The binder covers a patch of strands and loops on the small subunit of molybdopterin converting factor from Desulfosporosinus. This surface mixes hydrophobic and charged side chains and extends to a glycine-rich tail.

Target sequence: MGSPIRNGGHIRLAIETLKGETDVRVTIKLFATFRDGRFKVEERELSEGTCVLDIIQPLNIKPEEIAICLLNGKDAKEHTVLKDGDTLALFPPVGGG

Starting design, a helical minibinder of 81 residues: NHEEEIAKIMREIGEDTIEDVKKMKKSGSSVEEMMKEVESFYNEANQALKIYAEKGYNITEGKKVFEKNFKKLLDLVYSPQ

Co-folded model of the target and the binder:
Amino acid sequence: MGSPIRNGGHIRLAIETLKGETDVRVTIKLFATFRDGRFKVEERELSEGTCVLDIIQPLNIKPEEIAICLLNGKDAKEHTVLKDGDTLALFPPVGGG
Amino acid sequence: NHEEEIAKIMREIGEDTIEDVKKMKKSGSSVEEMMKEVESFYNEANQALKIYAEKGYNITEGKKVFEKNFKKLLDLVYSPQ
Repeated sequence: MGSPIRNGGHIRLAIETLKGETDVRVTIKLFATFRDGRFKVEERELSEGTCVLDIIQPLNIKPEEIAICLLNGKDAKEHTVLKDGDTLALFPPVGGG
Repeated sequence: NHEEEIAKIMREIGEDTIEDVKKMKKSGSSVEEMMKEVESFYNEANQALKIYAEKGYNITEGKKVFEKNFKKLLDLVYSPQ
């Protein structure tokens, strides 16, 4: 006996529902030398559970190169998980030291 | 020098926020909505200055730039339109 749920419409609706529940939209701000060859401000849609380390790795920014890491204006760590609507701001060390 | 680098960073934060608030004003955003952006700027810039100071850097010029941009943002938000 065939199930009425075998048509493709129900599967597509389920997929769209899952995508909407798992995506977070964040804003990434870079300052000073971090902007060189990159960007100033960028919005990204990310998977739920994405942390700061997951964002900086593709940017070729190492955690030790970050002097100040702010999430919504508050100090954050490399393993801090981002939530929908978050703003991440990254500031480099000064003095080239 | 470190003081100039921090001042430049404060200019970047301020310029980005001023641009955003100008766009919000042109699109009809409320004072309340624009002030949320100004508060975000204040928290971000003030915290960055605080952390740079804790690391031993002179923030005198950076703080002047921060205060100037904060006043400019308040004027922008509350100016007649």

Every structure and outcome here comes from prediction, with nothing measured at the bench. Swaps are made in the binder, and each variant is built from and compared with the reference, the best design so far.

## Variant 1

Problem: Asp16 forms a salt bridge with target Arg35, while Tyr57 rests on target Val94 and hydrogen-bonds to its backbone. What do p.Asp16Gly and p.Tyr57Trp do?

Solution: Computed binding goes down sharply, and no reliable complex is predicted. Glycine may loosen the first helix, or tryptophan may fit poorly.

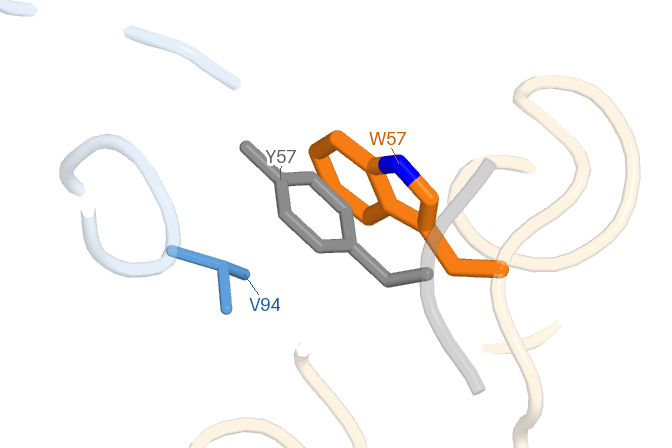
The p.Tyr57Trp swap, with the old side chain gray, the new one orange and target Val94 blue. Here and below, any dashes link polar atoms that lie close in one sampled model; some don't hold up in repeat predictions, and the text doesn't count them.

## Variant 2

Problem: Tyr52 touches target Ile68 and Val94 and hydrogen-bonds to the Pro92 backbone; Lys55 meets target Ala67. How do p.Tyr52Asp and p.Lys55Val fare?

Solution: Computed binding falls steeply, leaving the binder's placement uncertain. Trading a ring for a charge on a hydrophobic surface is a plausible cause, though neither swap is isolated.

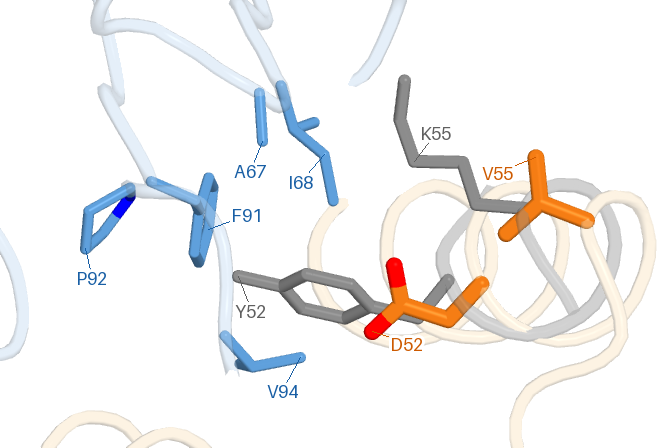
Swaps p.Tyr52Asp and p.Lys55Val, overlaid on the reference pose, with target Ala67, Ile68, Pro92 and Val94.

## Variant 3

Problem: What if p.Asp16Ser and p.Tyr57Arg replace the partners of target Arg35 and Val94?

Solution: There is a large drop in computed binding, with no dependable pose. Losing the Tyr57 ring may explain both this and variant 1, but position 16 changes each time too.

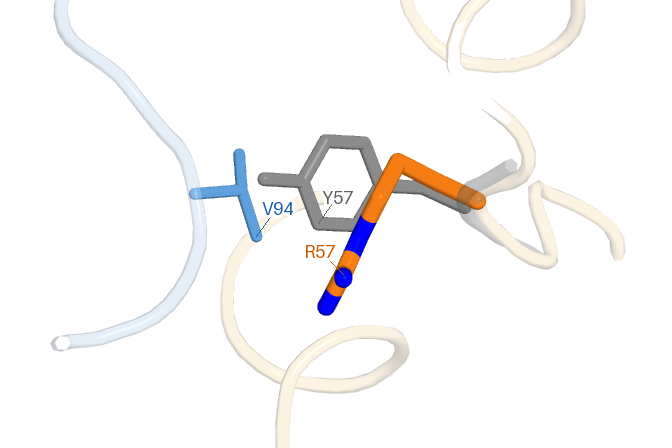
The p.Tyr57Arg swap beside target Val94.

## Variant 4

Problem: Glu12 touches target Phe31, pairs with Arg35 and hydrogen-bonds to the Ala32 backbone. Glu44 pairs with target Lys29 and touches Ala89. What follows from p.Glu12His and p.Glu44Ser?

Solution: Computed binding goes far down, and the binder cannot be placed reliably. The varied contacts of Glu12 may be hard to replace, although either swap could contribute.

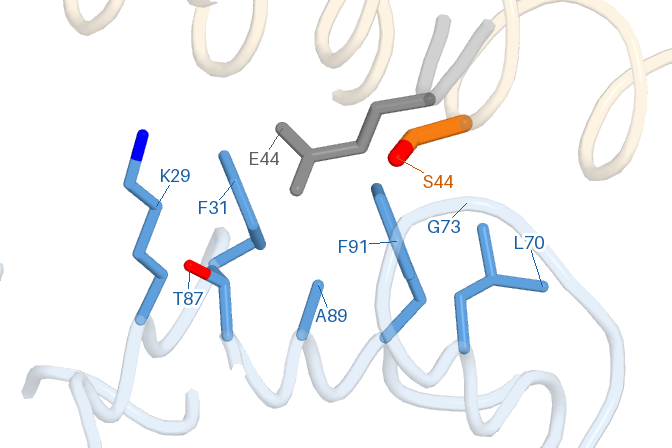
The p.Glu44Ser swap near target Lys29, Ala89 and Phe91.

## Variant 5

Problem: What does p.Asp16Met alone do, replacing a salt-bridge partner of target Arg35?

Solution: Computed binding goes up, and this becomes the reference. Met16 lies against target Lys29, Phe31 and Val41, suggesting that nonpolar packing is worth more here than the charge pair.

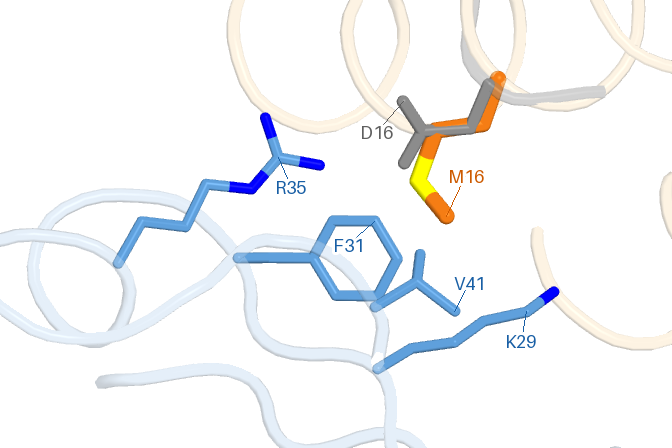
The p.Asp16Met swap with target Lys29, Phe31, Arg35 and Val41.

## Variant 6

Problem: Ile13 touches target Phe31 and Phe91; Ser40, in the second helix, has no lasting contact. What comes of p.Ile13Ala and p.Ser40Met?

Solution: The pair raises computed binding and is carried forward. Ala13 keeps only target Phe31, while Met40 reaches target Asn72 and Thr87. Binder Ile9 and Glu44 add packing against target Phe31 and Lys29, respectively. Methionine may widen the interface while alanine lets it settle.

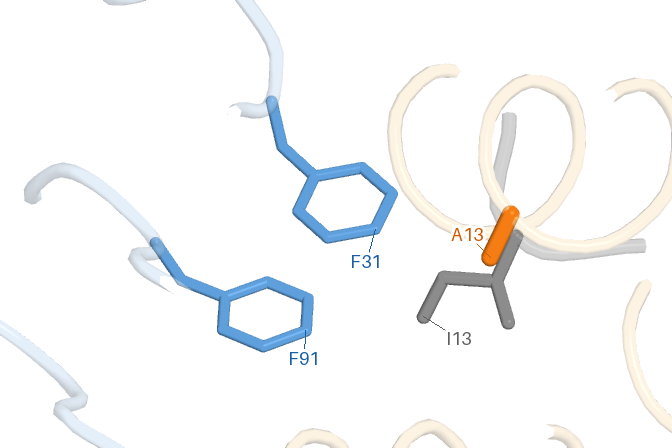
The p.Ile13Ala swap beside target Phe31 and Phe91.

## Variant 7

Problem: Glu12 engages target Phe31, Ala32 and Arg35, and Ala13 also meets that Phe31. Where do p.Glu12Gln and p.Ala13Lys lead?

Solution: Computed binding drops heavily. Gln12 keeps the backbone hydrogen bond and touches target Arg35, but loses the salt bridge. Lys13 reaches target Phe31 and Phe91, with its charge near target Lys29. Lost attraction and new repulsion may both matter.

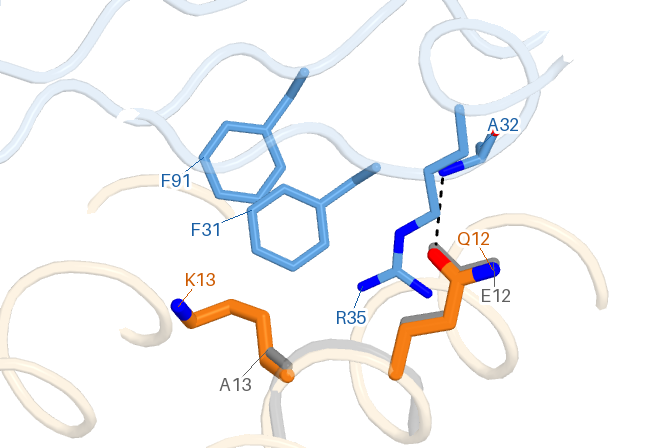
Swaps p.Glu12Gln and p.Ala13Lys with target Phe31, Ala32, Arg35 and Phe91.

## Variant 8

Problem: Glu44 contacts target Lys29 and Ala89, and Gln47 leans on target Leu70. What is the effect of p.Glu44Lys with p.Gln47Trp?

Solution: Computed binding goes down a long way, and no trustworthy pose emerges. The new lysine may repel target Lys29, or tryptophan may crowd the interface.

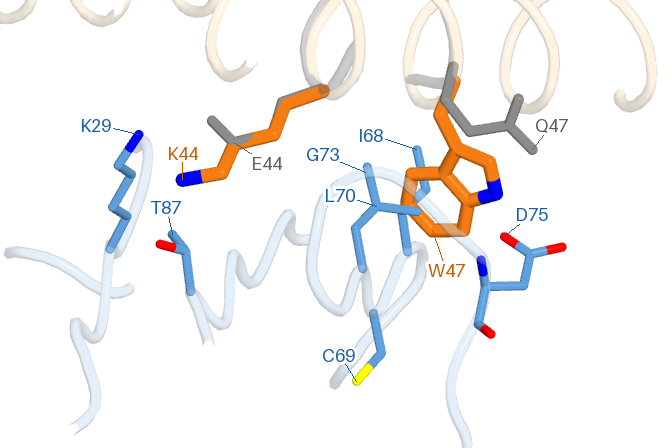
Swaps p.Glu44Lys and p.Gln47Trp, overlaid on the reference pose, near target Lys29 and Leu70.

## Variant 9

Problem: Met16 lies against target Lys29 and Phe31. How does p.Met16Trp compare?

Solution: It sends computed binding sharply down. Trp16 touches only target Val41, and binder Glu12 loses target Phe31. The rigid ring probably cannot fit where flexible methionine does.

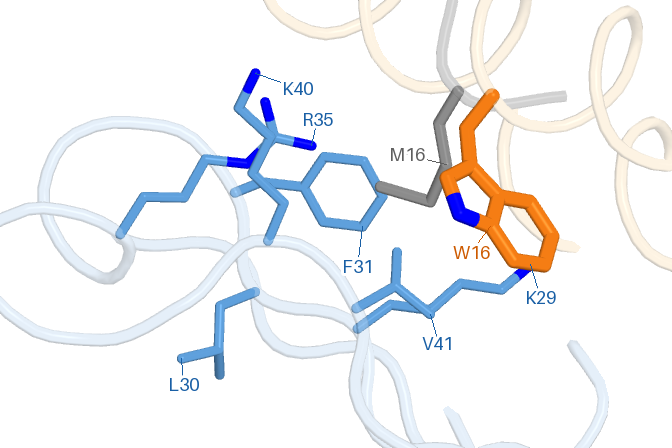
The p.Met16Trp swap near target Lys29, Phe31 and Val41.

## Variant 10

Problem: His2 touches target Val94 and Gly95; Glu5 touches the former and hydrogen-bonds to the latter's backbone. What happens with p.His2Ala and p.Glu5Gln?

Solution: Computed binding rises, making this the reference. Ala2 retains target Val94, Gln5 preserves both contacts, and binder Ile9 gains target Pro92. The helix may sit better along the tail, but neither swap can be credited alone.

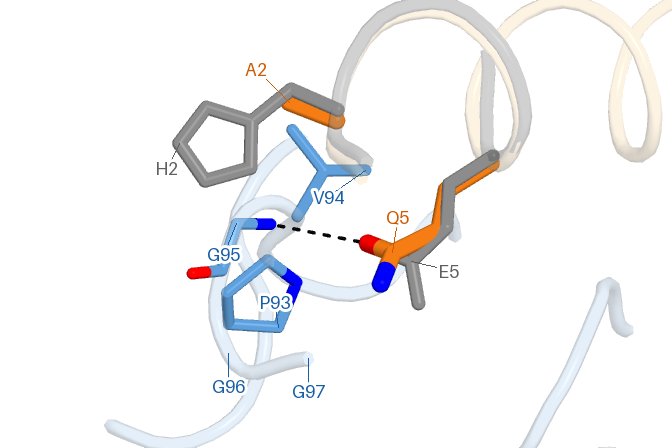
Swaps p.His2Ala and p.Glu5Gln along target Pro93 to Gly97.

## Variant 11

Problem: Lys55 now only grazes target Ala67. Does p.Lys55Arg matter?

Solution: Computed binding holds about level, so the reference stays. Arg55 hydrogen-bonds to the target's Ala67 backbone, perhaps merely replacing a bond to water.

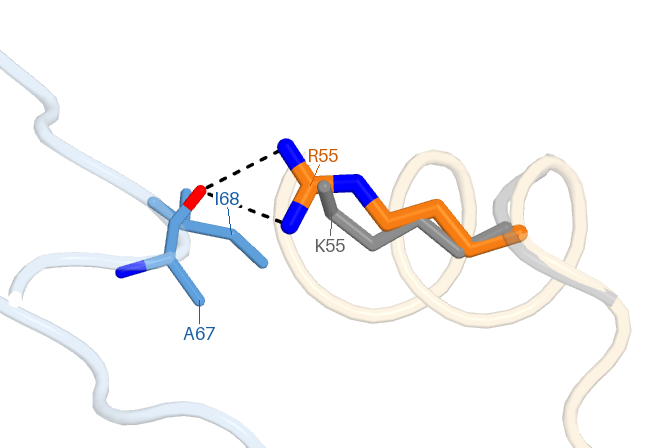
The p.Lys55Arg swap beside target Ala67 and Ile68.

## Variant 12

Problem: Ala13 meets target Phe31, and Met40 covers target Asn72 and Thr87. What do p.Ala13Trp and p.Met40Thr bring?

Solution: A steep fall in computed binding follows. Trp13 touches target Phe31 and Phe91, but Thr40 has no stable partner. Binder Ile9 loses target Pro92, and binder Glu12 loses target Phe31 and the Ala32 hydrogen bond. Tryptophan may displace the first helix, compounding the loss of methionine.

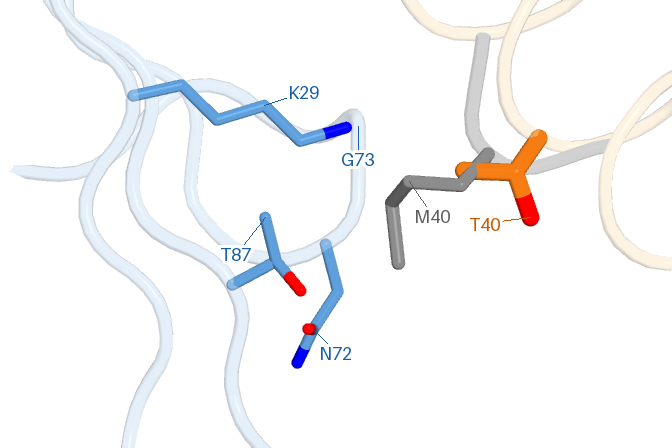
The p.Met40Thr swap near target Asn72 and Thr87.

## Variant 13

Problem: Ser29, in a binder loop, has no regular target contact. What does p.Ser29Lys do?

Solution: Computed binding is essentially unchanged, and the swap is not kept. The lysine also finds no partner. Binder Glu12 loses target Phe31, for no evident reason.

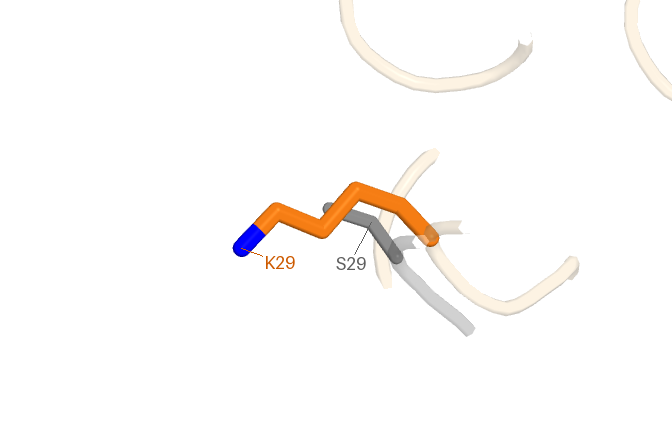
The p.Ser29Lys swap, with no target residue close enough to draw.

## Variant 14

Problem: Neither Asn46 in the second helix nor Thr60 in the third consistently touches the target. How do p.Asn46Ser and p.Thr60Ser fare?

Solution: They leave computed binding about where it is, and the reference stands. Neither serine engages the target, which probably explains this.

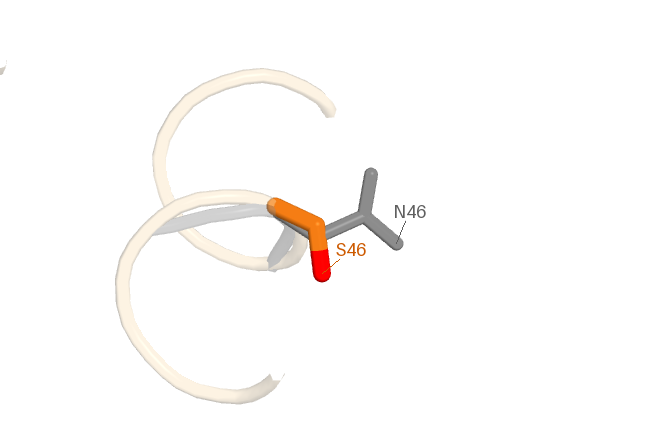
The p.Asn46Ser swap, with no target residue in drawing range.

## Variant 15

Problem: Glu44 forms a salt bridge with target Lys29 and touches Ala89. What follows from p.Glu44Ile?

Solution: Computed binding stays roughly steady, so glutamate remains. Ile44 sits on target Ala89 and Phe91; binder Gln47 gains target Gly73, while binder Ile9 loses target Pro92. Hydrophobic contact appears to offset the lost charge pair.

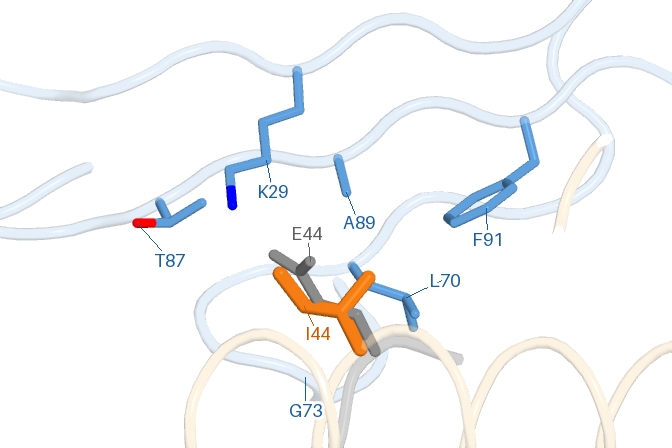
The p.Glu44Ile swap with target Lys29, Ala89 and Phe91.

## Variant 16

Problem: Gln5 contacts target Val94 and Gly95, and Ala13 touches target Phe31. What results from p.Gln5Tyr and p.Ala13Met?

Solution: Computed binding goes down. Tyr5 touches target Ala32, Pro93 and Val94, hydrogen-bonding to the Pro93 backbone, and Met13 reaches target Phe31 and Phe91. Yet binder Ala2 loses target Val94, and binder Ile9 loses target Phe31 and Pro92. The larger side chains may push their neighbours away.

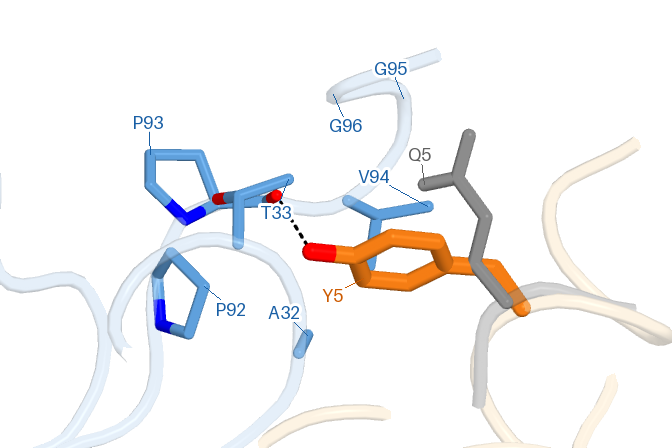
The p.Gln5Tyr swap near target Ala32, Pro93 and Val94.

## Variant 17

Problem: Asn43 brushes target Gly73, as Lys55 does target Ala67. What about p.Asn43Arg with p.Lys55Arg?

Solution: Computed binding hardly moves, and neither swap is kept. Arg43 only skims target Asn72 and Gly73, while Arg55 again bonds to the target's Ala67 backbone. These contacts seem to add little.

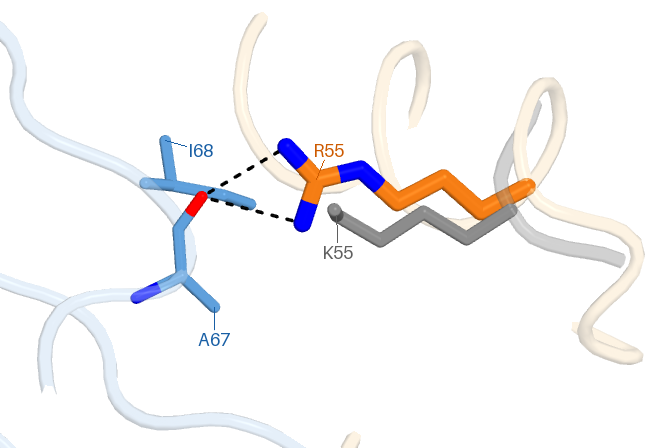
The p.Lys55Arg swap with target Ala67 and Ile68.

## What the target wants

The best design is variant 10, carrying p.His2Ala, p.Glu5Gln, p.Ile13Ala, p.Asp16Met and p.Ser40Met. Its computed binding is far above the start's, with a confidently predicted interface.

Final sequence: NAEEQIAKIMREAGEMTIEDVKKMKKSGSSVEEMMKEVEMFYNEANQALKIYAEKGYNITEGKKVFEKNFKKLLDLVYSPQ

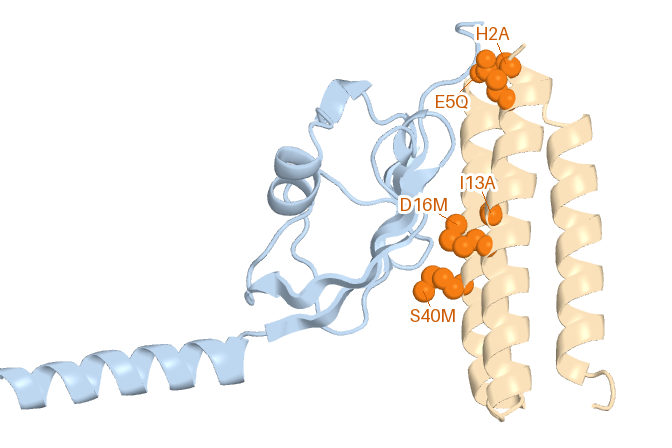
The final complex, with the target pale blue, the binder pale orange and side chains differing from the start as orange spheres.

The predictions favor hydrophobic cover over target Phe31, Ile68, Phe91 and Val94. Binder Ile6, Ile9, Ala48 and Ile51 supply much of it, though none is varied. Binder Tyr52 and Tyr57 add backbone hydrogen bonds, as does Glu12, which also pairs with target Arg35. All three look worth keeping, on evidence from paired swaps.

Along the binder, the predictions favor flexible methionine at 16 over aspartate or tryptophan, and accept glutamate or isoleucine at 44. Less certainly, because these swaps come in pairs, they favor small residues at 2 and 13, neutral glutamine at 5 and long, nonpolar methionine at 40. They argue against positive charge near target Lys29, and against bulk on the first helix that adds contacts at its neighbours' expense.